# Mutations in a nanobody designed against a Yersinia transcriptional regulator

The target is a transcriptional regulator from Yersinia enterocolitica, or possibly one domain of it.

Target sequence: MKLKKYLSSMPRGTSKKLAQQLGISPSHLSQWVTNKTTISPARCIEIEVLTDGVVTRADLRPNDWNSIWPDYQCNELNEMLEKGEV

Starting nanobody, numbered sequentially along the chain: QVQLQESGGGLVQAGGSLRLSCAASGTTFTTPREGWYRQAPGKEREFVATIALFGRLRYADSVKGRFTISRDNAKNTVYLQMNSLKPEDTAVYYCAVYELEIGSGGKIYGYWGQGTQVTVSS

Nothing here was measured in a lab: the structures and the effect of each mutation are all computed predictions.

Step 1. The nanobody's Phe54, in CDR2, is mutated to Gln, and the modelled interface deteriorates sharply. The phenyl ring lies against the target's helical residues Thr14, Lys17, Leu18 and Leu50, whereas glutamine reaches only Met10. The nanobody's Leu53 also leaves target Gln21, and its Arg58 loses a salt bridge and a backbone hydrogen bond to target Asp52. A polar amide is probably a poor substitute for a ring on this largely nonpolar patch. The starting design remains the incumbent, the best design so far.

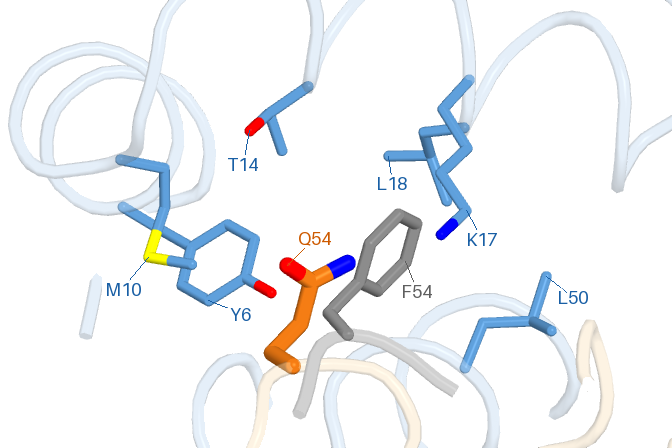
Phe54 to Gln, with the old side chain in gray, the new one in orange, and target residues including Met10, Thr14, Lys17, Leu18 and Leu50 in blue. In every panel, a dashed line is a polar contact in that particular model; only those that persist from model to model count as bonds in the text.

Step 2. Ile102 in CDR3 becomes Val, with a negative predicted effect. Isoleucine touches both Gln21 and Leu22 of the target, while valine, one carbon smaller, keeps only Leu22. The nanobody's Phe54 picks up target Met10, but its Leu100 loses target Val49. The extra reach of isoleucine seems to matter, and it stays.

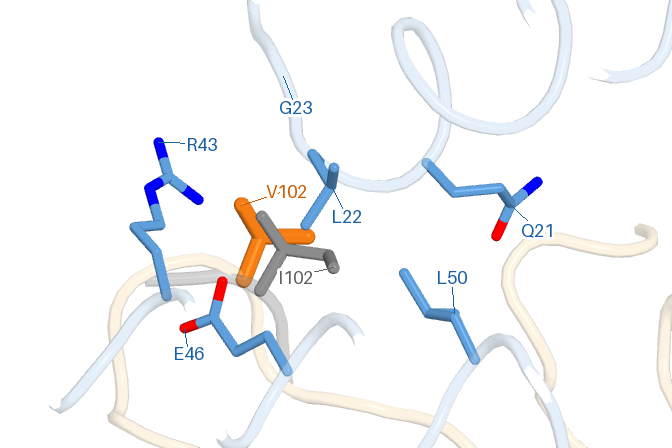
Ile102 to Val, shown with target Gln21, Leu22, Glu46 and Leu50.

Step 3. Changing Ile108 in CDR3 to Leu is predicted to be beneficial. Isoleucine contacts the target's Val49 and Val86, and leucine retains only Val49, so the contacts do not explain the gain. Leucine is equally hydrophobic but branches farther from the backbone, a shape that may sit more comfortably here. The Leu108 design becomes the incumbent.

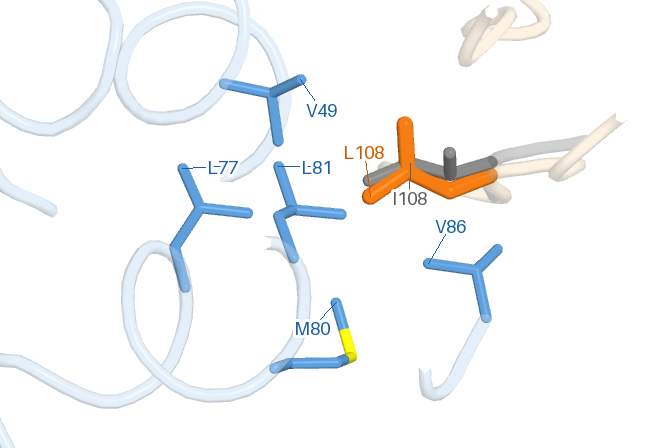
Ile108 to Leu, shown with target Val49, Leu77, Met80, Leu81 and Val86.

Step 4. Gly105 in CDR3 is mutated to Thr, which is computed to be unfavorable. In the incumbent, the backbones of Gly103, Ser104 and Gly105 all hydrogen bond to Glu46 on a target helix. Threonine makes no lasting contact with the target, and the bond from Ser104 disappears too, although Ile102 now touches Glu46. A branched side chain probably disturbs the turn that points these backbone groups at the carboxylate. Gly105 is kept.

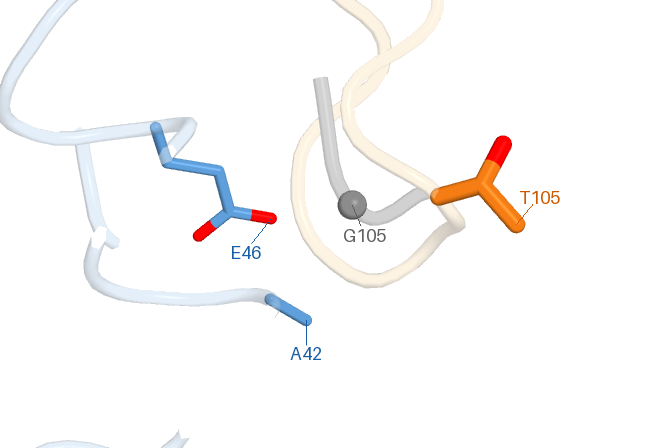
Gly105 to Thr, shown with target Ala42 and Glu46.

Step 5. With Gly103 to Ala, in the same turn, the predicted effect is strongly negative. Alanine keeps the backbone hydrogen bond to target Glu46. Farther away, the nanobody's Tyr98 loses a hydrogen bond to the backbone of target Leu81, and its Tyr37 shifts from target Glu82 to Gly84. These changes do not readily account for so large a penalty. The turn may need a backbone conformation that only glycine adopts easily, and the mutation is dropped.

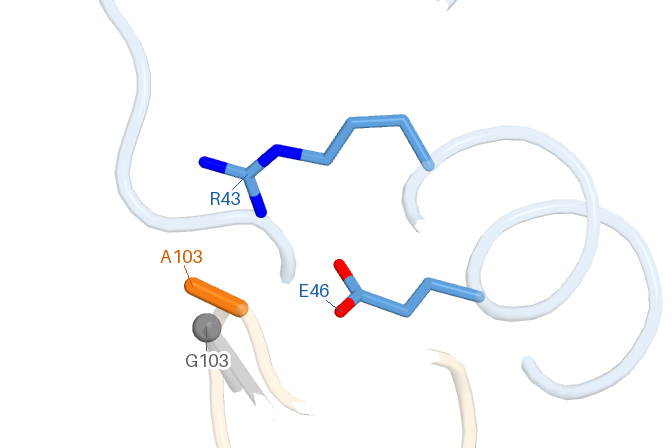
Gly103 to Ala, shown with target Arg43 and Glu46.

Step 6. Leu53 in CDR2 is replaced by Asp, and the change is predicted to be highly deleterious. Leucine simply rests on target Gln21, while aspartate hydrogen bonds to it and forms a salt bridge with target Lys17. However, the nanobody's Thr30 loses its own hydrogen bond to Gln21, and Phe54 loses target Leu18. The new polar bonds probably fail to repay the cost of placing a charge beside the hydrophobic patch. Leu53 stays.

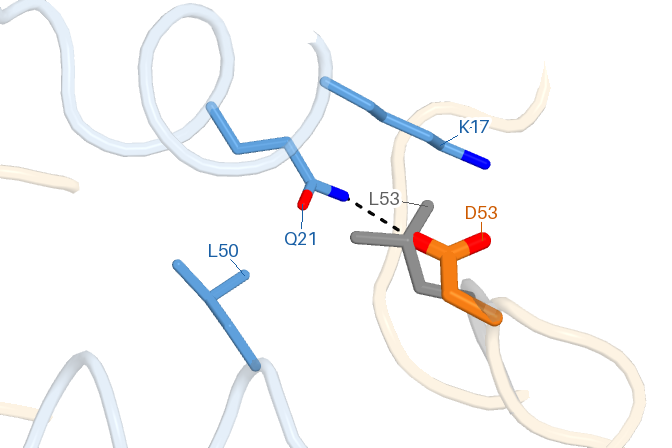
Leu53 to Asp, shown with target Lys17, Gln21 and Leu50.

Step 7. When Gly106 in CDR3 becomes Ile, the modelled interface deteriorates greatly. Glycine only grazes the target's Ile45 and Glu46, and isoleucine makes a fuller contact with Ile45. Meanwhile, the nanobody's Ser104 and Gly105 both lose their backbone bonds to Glu46, and Ile102 moves from target Gln21 to Glu46. The added packing appears to come at the expense of the loop's shape, so the incumbent is unchanged.

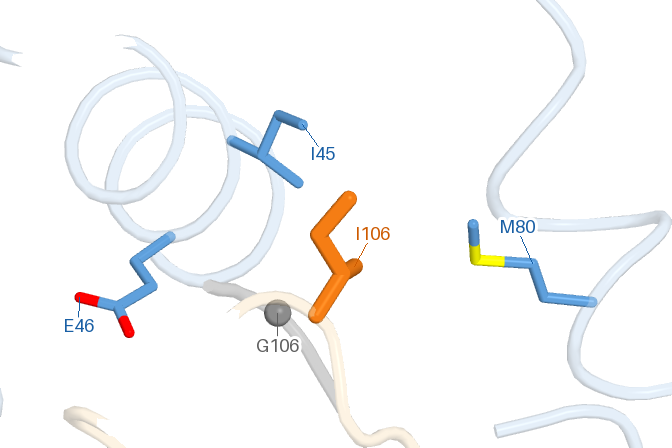
Gly106 to Ile, shown with target Ile45, Glu46 and Met80.

Step 8. Ala52 to Val, in CDR2, is computed to be very unfavorable. Both side chains lie against Asp52 in a target loop, so the larger one finds no new partner. The nanobody's Thr30 now bonds to target Gln21 through its backbone instead of its side chain, and Tyr98 loses its bond to target Leu81. Two extra methyl groups may crowd the aspartate and shift the nanobody, though the contacts do not establish this. Alanine is retained.

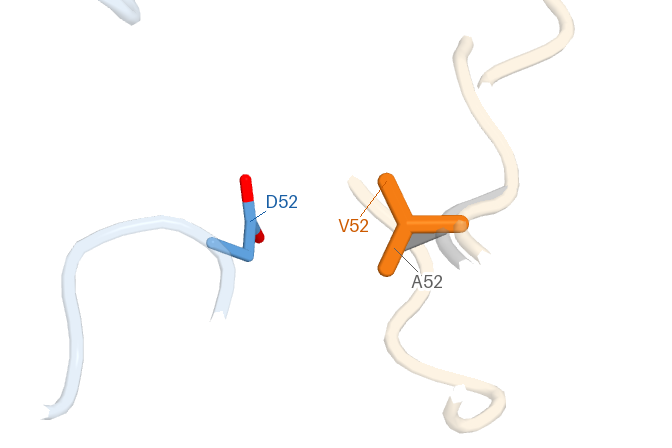
Ala52 to Val, shown with the target's Asp52.

Step 9. Ser104 in CDR3 is mutated to Arg, and the predicted effect is negative. A positive charge might seem suited to target Glu46, but arginine hardly reaches it, and the backbone hydrogen bonds from both positions 104 and 105 are lost. The nanobody's Arg58 also stops packing against target Asn78. The glutamate seems better served by an intact turn than by a long, flexible cation. The mutation is not carried forward.

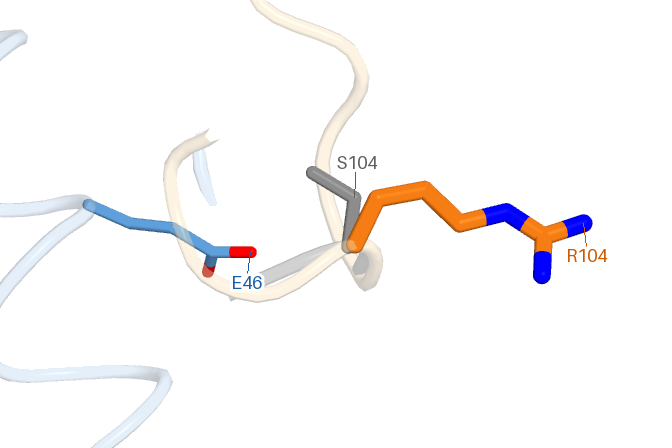
Ser104 to Arg, shown with target Glu46.

Step 10. Replacing Pro32 in CDR1 with Met is predicted to be neutral. Proline touches target Val49, and methionine keeps that contact while extending to target Leu81. There appears to be room for a longer nonpolar side chain, whose extra packing may be offset by the loss of proline's rigidity. The incumbent keeps Pro32.

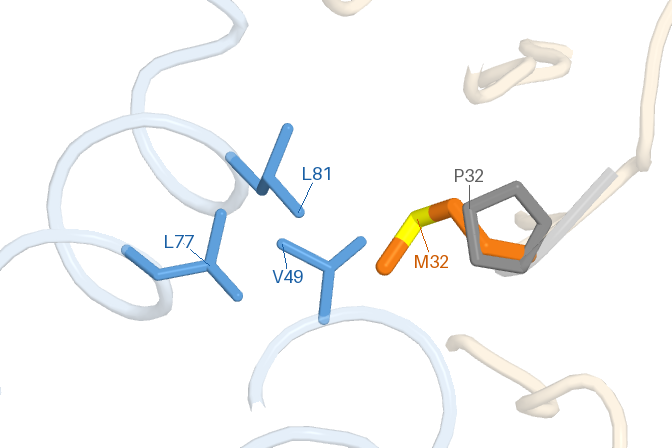
Pro32 to Met, shown with target Val49, Leu77 and Leu81.

Step 11. Gly103 in CDR3 becomes Pro, and the modelled interface deteriorates severely. Proline has no backbone NH to donate, and the hydrogen bond to target Glu46 gives way to a marginal contact. The nanobody's Ile102 loses target Gln21, and Tyr98 loses its bond to target Leu81. Since alanine keeps the Glu46 bond and also fares very poorly, the shared problem is probably the loss of glycine's compactness and conformational freedom. Gly103 remains.

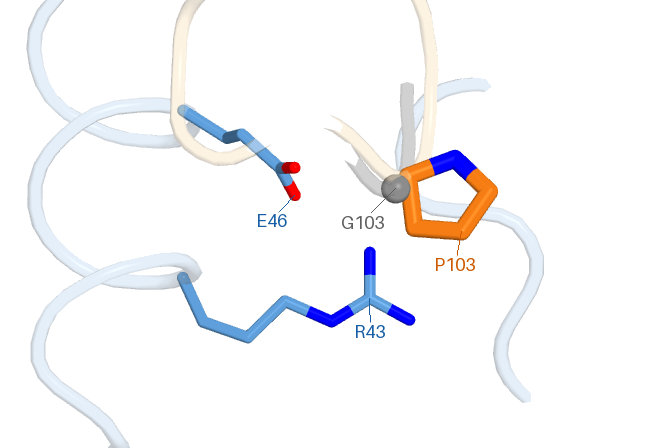
Gly103 to Pro, shown with target Arg43 and Glu46.

Step 12. For Tyr98 to Phe, in CDR3, the predicted effect is positive. Tyrosine contacts the target's Leu81 and Val86 and hydrogen bonds to the Leu81 backbone. Phenylalanine gives up that bond, keeps both contacts and adds target Gly84, while the nanobody's Leu108 now reaches Val86. Without the hydroxyl, the ring may settle better against this nonpolar stretch near the target's C-terminus. The new incumbent carries Phe98 and Leu108.

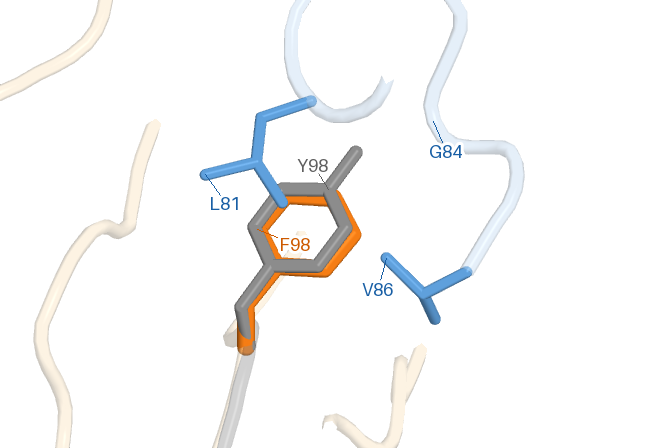
Tyr98 to Phe, shown with target Leu81, Gly84 and Val86.

Step 13. Thr30 in CDR1 is changed to Val, and the modelled interface improves. Threonine hydrogen bonds to target Gln21. Valine, with a methyl in place of the hydroxyl, packs against both Gln21 and target Leu50, although the nanobody's Leu53 loses touch with Gln21. Covering the leucine is plausibly worth more than a polar bond that water could also supply. Val30 joins Phe98 and Leu108 in the incumbent.

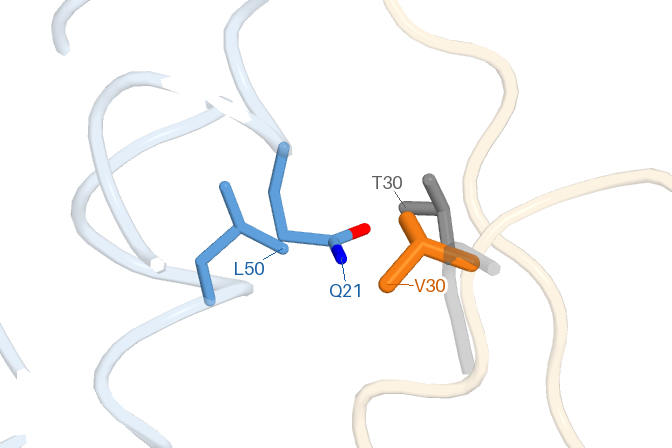
Thr30 to Val, shown with target Gln21 and Leu50.

Step 14. Phe98 in CDR3 is mutated to Leu, which is predicted to be strongly deleterious. Leucine still touches the target's Leu81 and Val86 but misses Gly84. The nanobody's framework residue Arg45 loses its hydrogen bond to the backbone of target Lys83, and Arg33 and Arg58 stop packing against target Asn78. Taken with the tyrosine comparison, this suggests that the site prefers a broad, flat, nonpolar ring, and that hydrophobicity alone is insufficient. Phe98 stays.

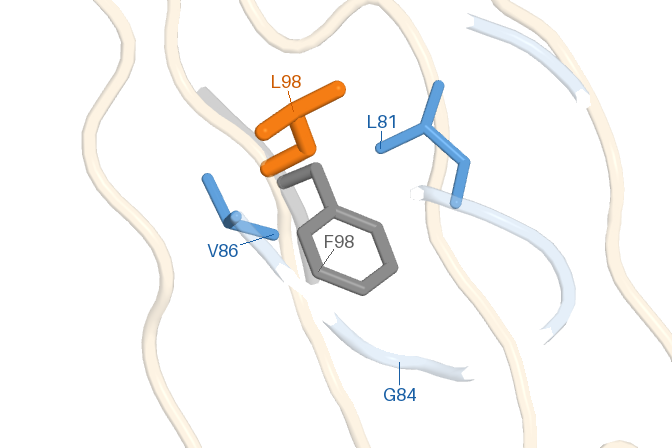
Phe98 to Leu, shown with target Leu81, Gly84 and Val86.

Step 15. Leu108 to Val, in CDR3, is computed to be unfavorable. In this incumbent leucine touches target Val86, and valine touches Val49 as well, but the nanobody's Gly105 loses its backbone bond to target Glu46. Valine and isoleucine both branch next to the backbone and both fare worse than leucine, which suggests that shape matters more here than having additional partners. Leu108 is kept.

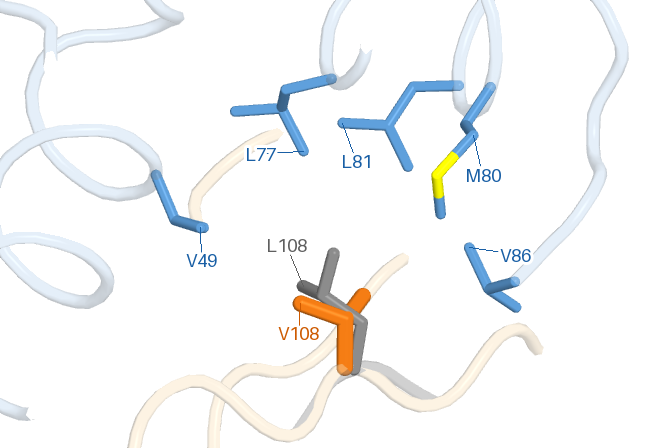
Leu108 to Val, shown with target Val49, Leu77, Met80, Leu81 and Val86.

Step 16. Phe54 in CDR2 becomes Gly, with a negative predicted effect. Removing the ring ends its packing against the target's Thr14, Lys17, Leu18 and Leu50, and glycine makes no stable contact in its place. The nanobody's Val30 also loses target Gln21, and Arg56 no longer packs against target Asp52. Leaving the patch uncovered is the likely cost, and the incumbent stands.

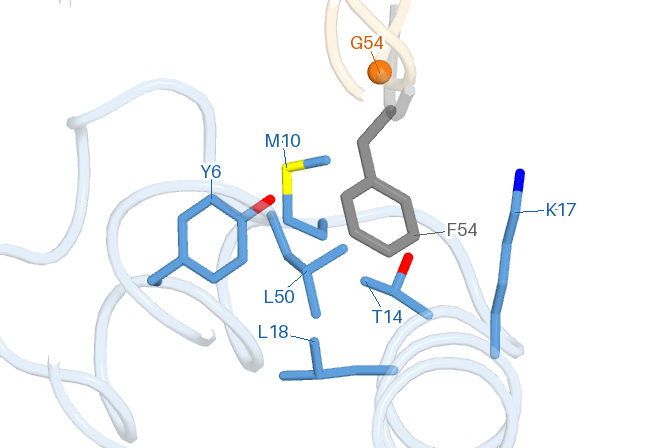
Phe54 to Gly, shown with target Thr14, Lys17, Leu18 and Leu50.

Step 17. Mutating the same Phe54 to Lys is computed to be highly unfavorable. Lysine loses the ring's packing and merely brushes the target's Tyr6 and Leu50, while the nanobody's Arg56 loses target Val54 and Arg45 loses its bond to target Lys83. Repulsion from target Lys17 may contribute, but uncharged glutamine also carries a large penalty. A long polar side chain therefore seems to suit this patch even less than no side chain. Phe54 is retained.

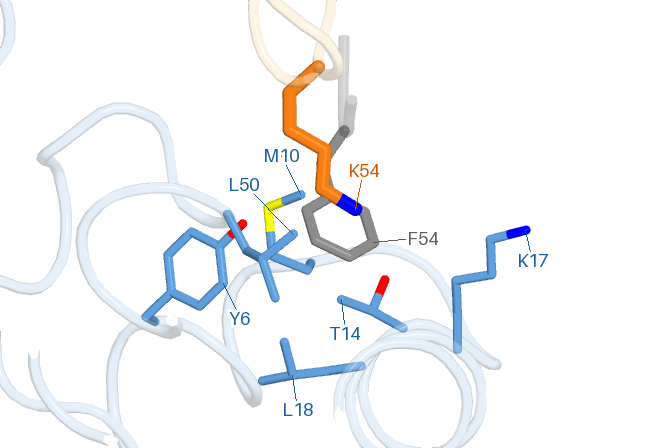
Phe54 to Lys, shown with target Tyr6, Thr14, Lys17, Leu18 and Leu50.

Step 18. Ser104 in CDR3 is changed to Thr, and the predicted effect is neutral. Threonine preserves the backbone hydrogen bond to target Glu46, and no other contacts change. In contrast to arginine, a small hydroxyl-bearing side chain appears to leave the turn intact. With nothing gained, Ser104 stays.

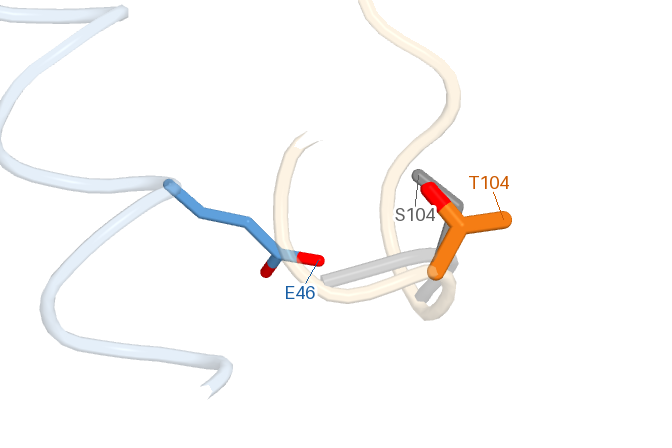
Ser104 to Thr, shown with target Glu46.

The best design overall is the incumbent from step 13, which carries Thr30 to Val, Tyr98 to Phe and Ile108 to Leu. Its interface is confidently predicted and is computed to be far more favorable than that of the starting nanobody.

Final sequence: QVQLQESGGGLVQAGGSLRLSCAASGTTFVTPREGWYRQAPGKEREFVATIALFGRLRYADSVKGRFTISRDNAKNTVYLQMNSLKPEDTAVYYCAVFELEIGSGGKLYGYWGQGTQVTVSS

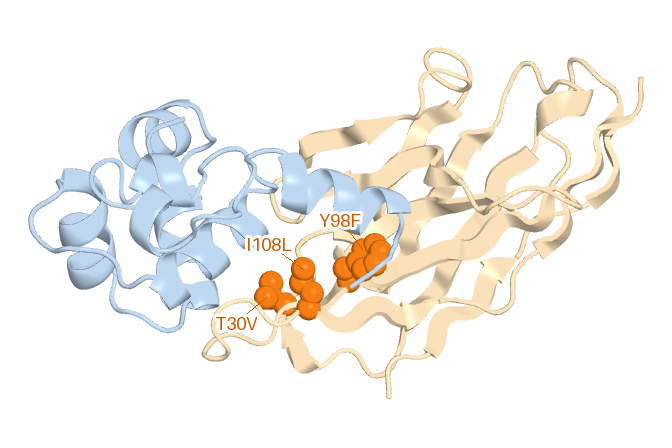
The whole final complex, with the target in pale blue, the nanobody in pale orange and the side chains that differ from the start as orange spheres.

For this target, the predictions favor well-fitted nonpolar side chains on two patches. Around the target's Leu18, Gln21, Leu22 and Leu50, they favor Phe at nanobody position 54, Val at 30, Ile at 102 and Leu over Asp at 53. Around the target's Val49, Leu81, Gly84 and Val86, they favor Phe at nanobody position 98 and Leu at 108, with either Pro or Met at 32.

Target Glu46 is best met in the models by the backbone of a compact CDR3 turn, with Gly at 103, 105 and 106 and Ser or Thr at 104. Target Asp52 lies against the nanobody's small Ala52 and forms salt bridges with Arg33, Arg56 and Arg58. These arginines were never mutated, so their value is inferred from contacts alone, as is that of Leu100 and the framework's Tyr37, Arg45, Phe47 and Trp112.

The predictions disfavor polar or charged replacements at nanobody positions 53 and 54, smaller side chains at 54, 98, 102 and 108, and added bulk at 52 or in place of the CDR3 glycines. They also argue against adding a salt bridge or hydrophobic contact where it disturbs the neighboring packing or the backbone bonds to target Glu46.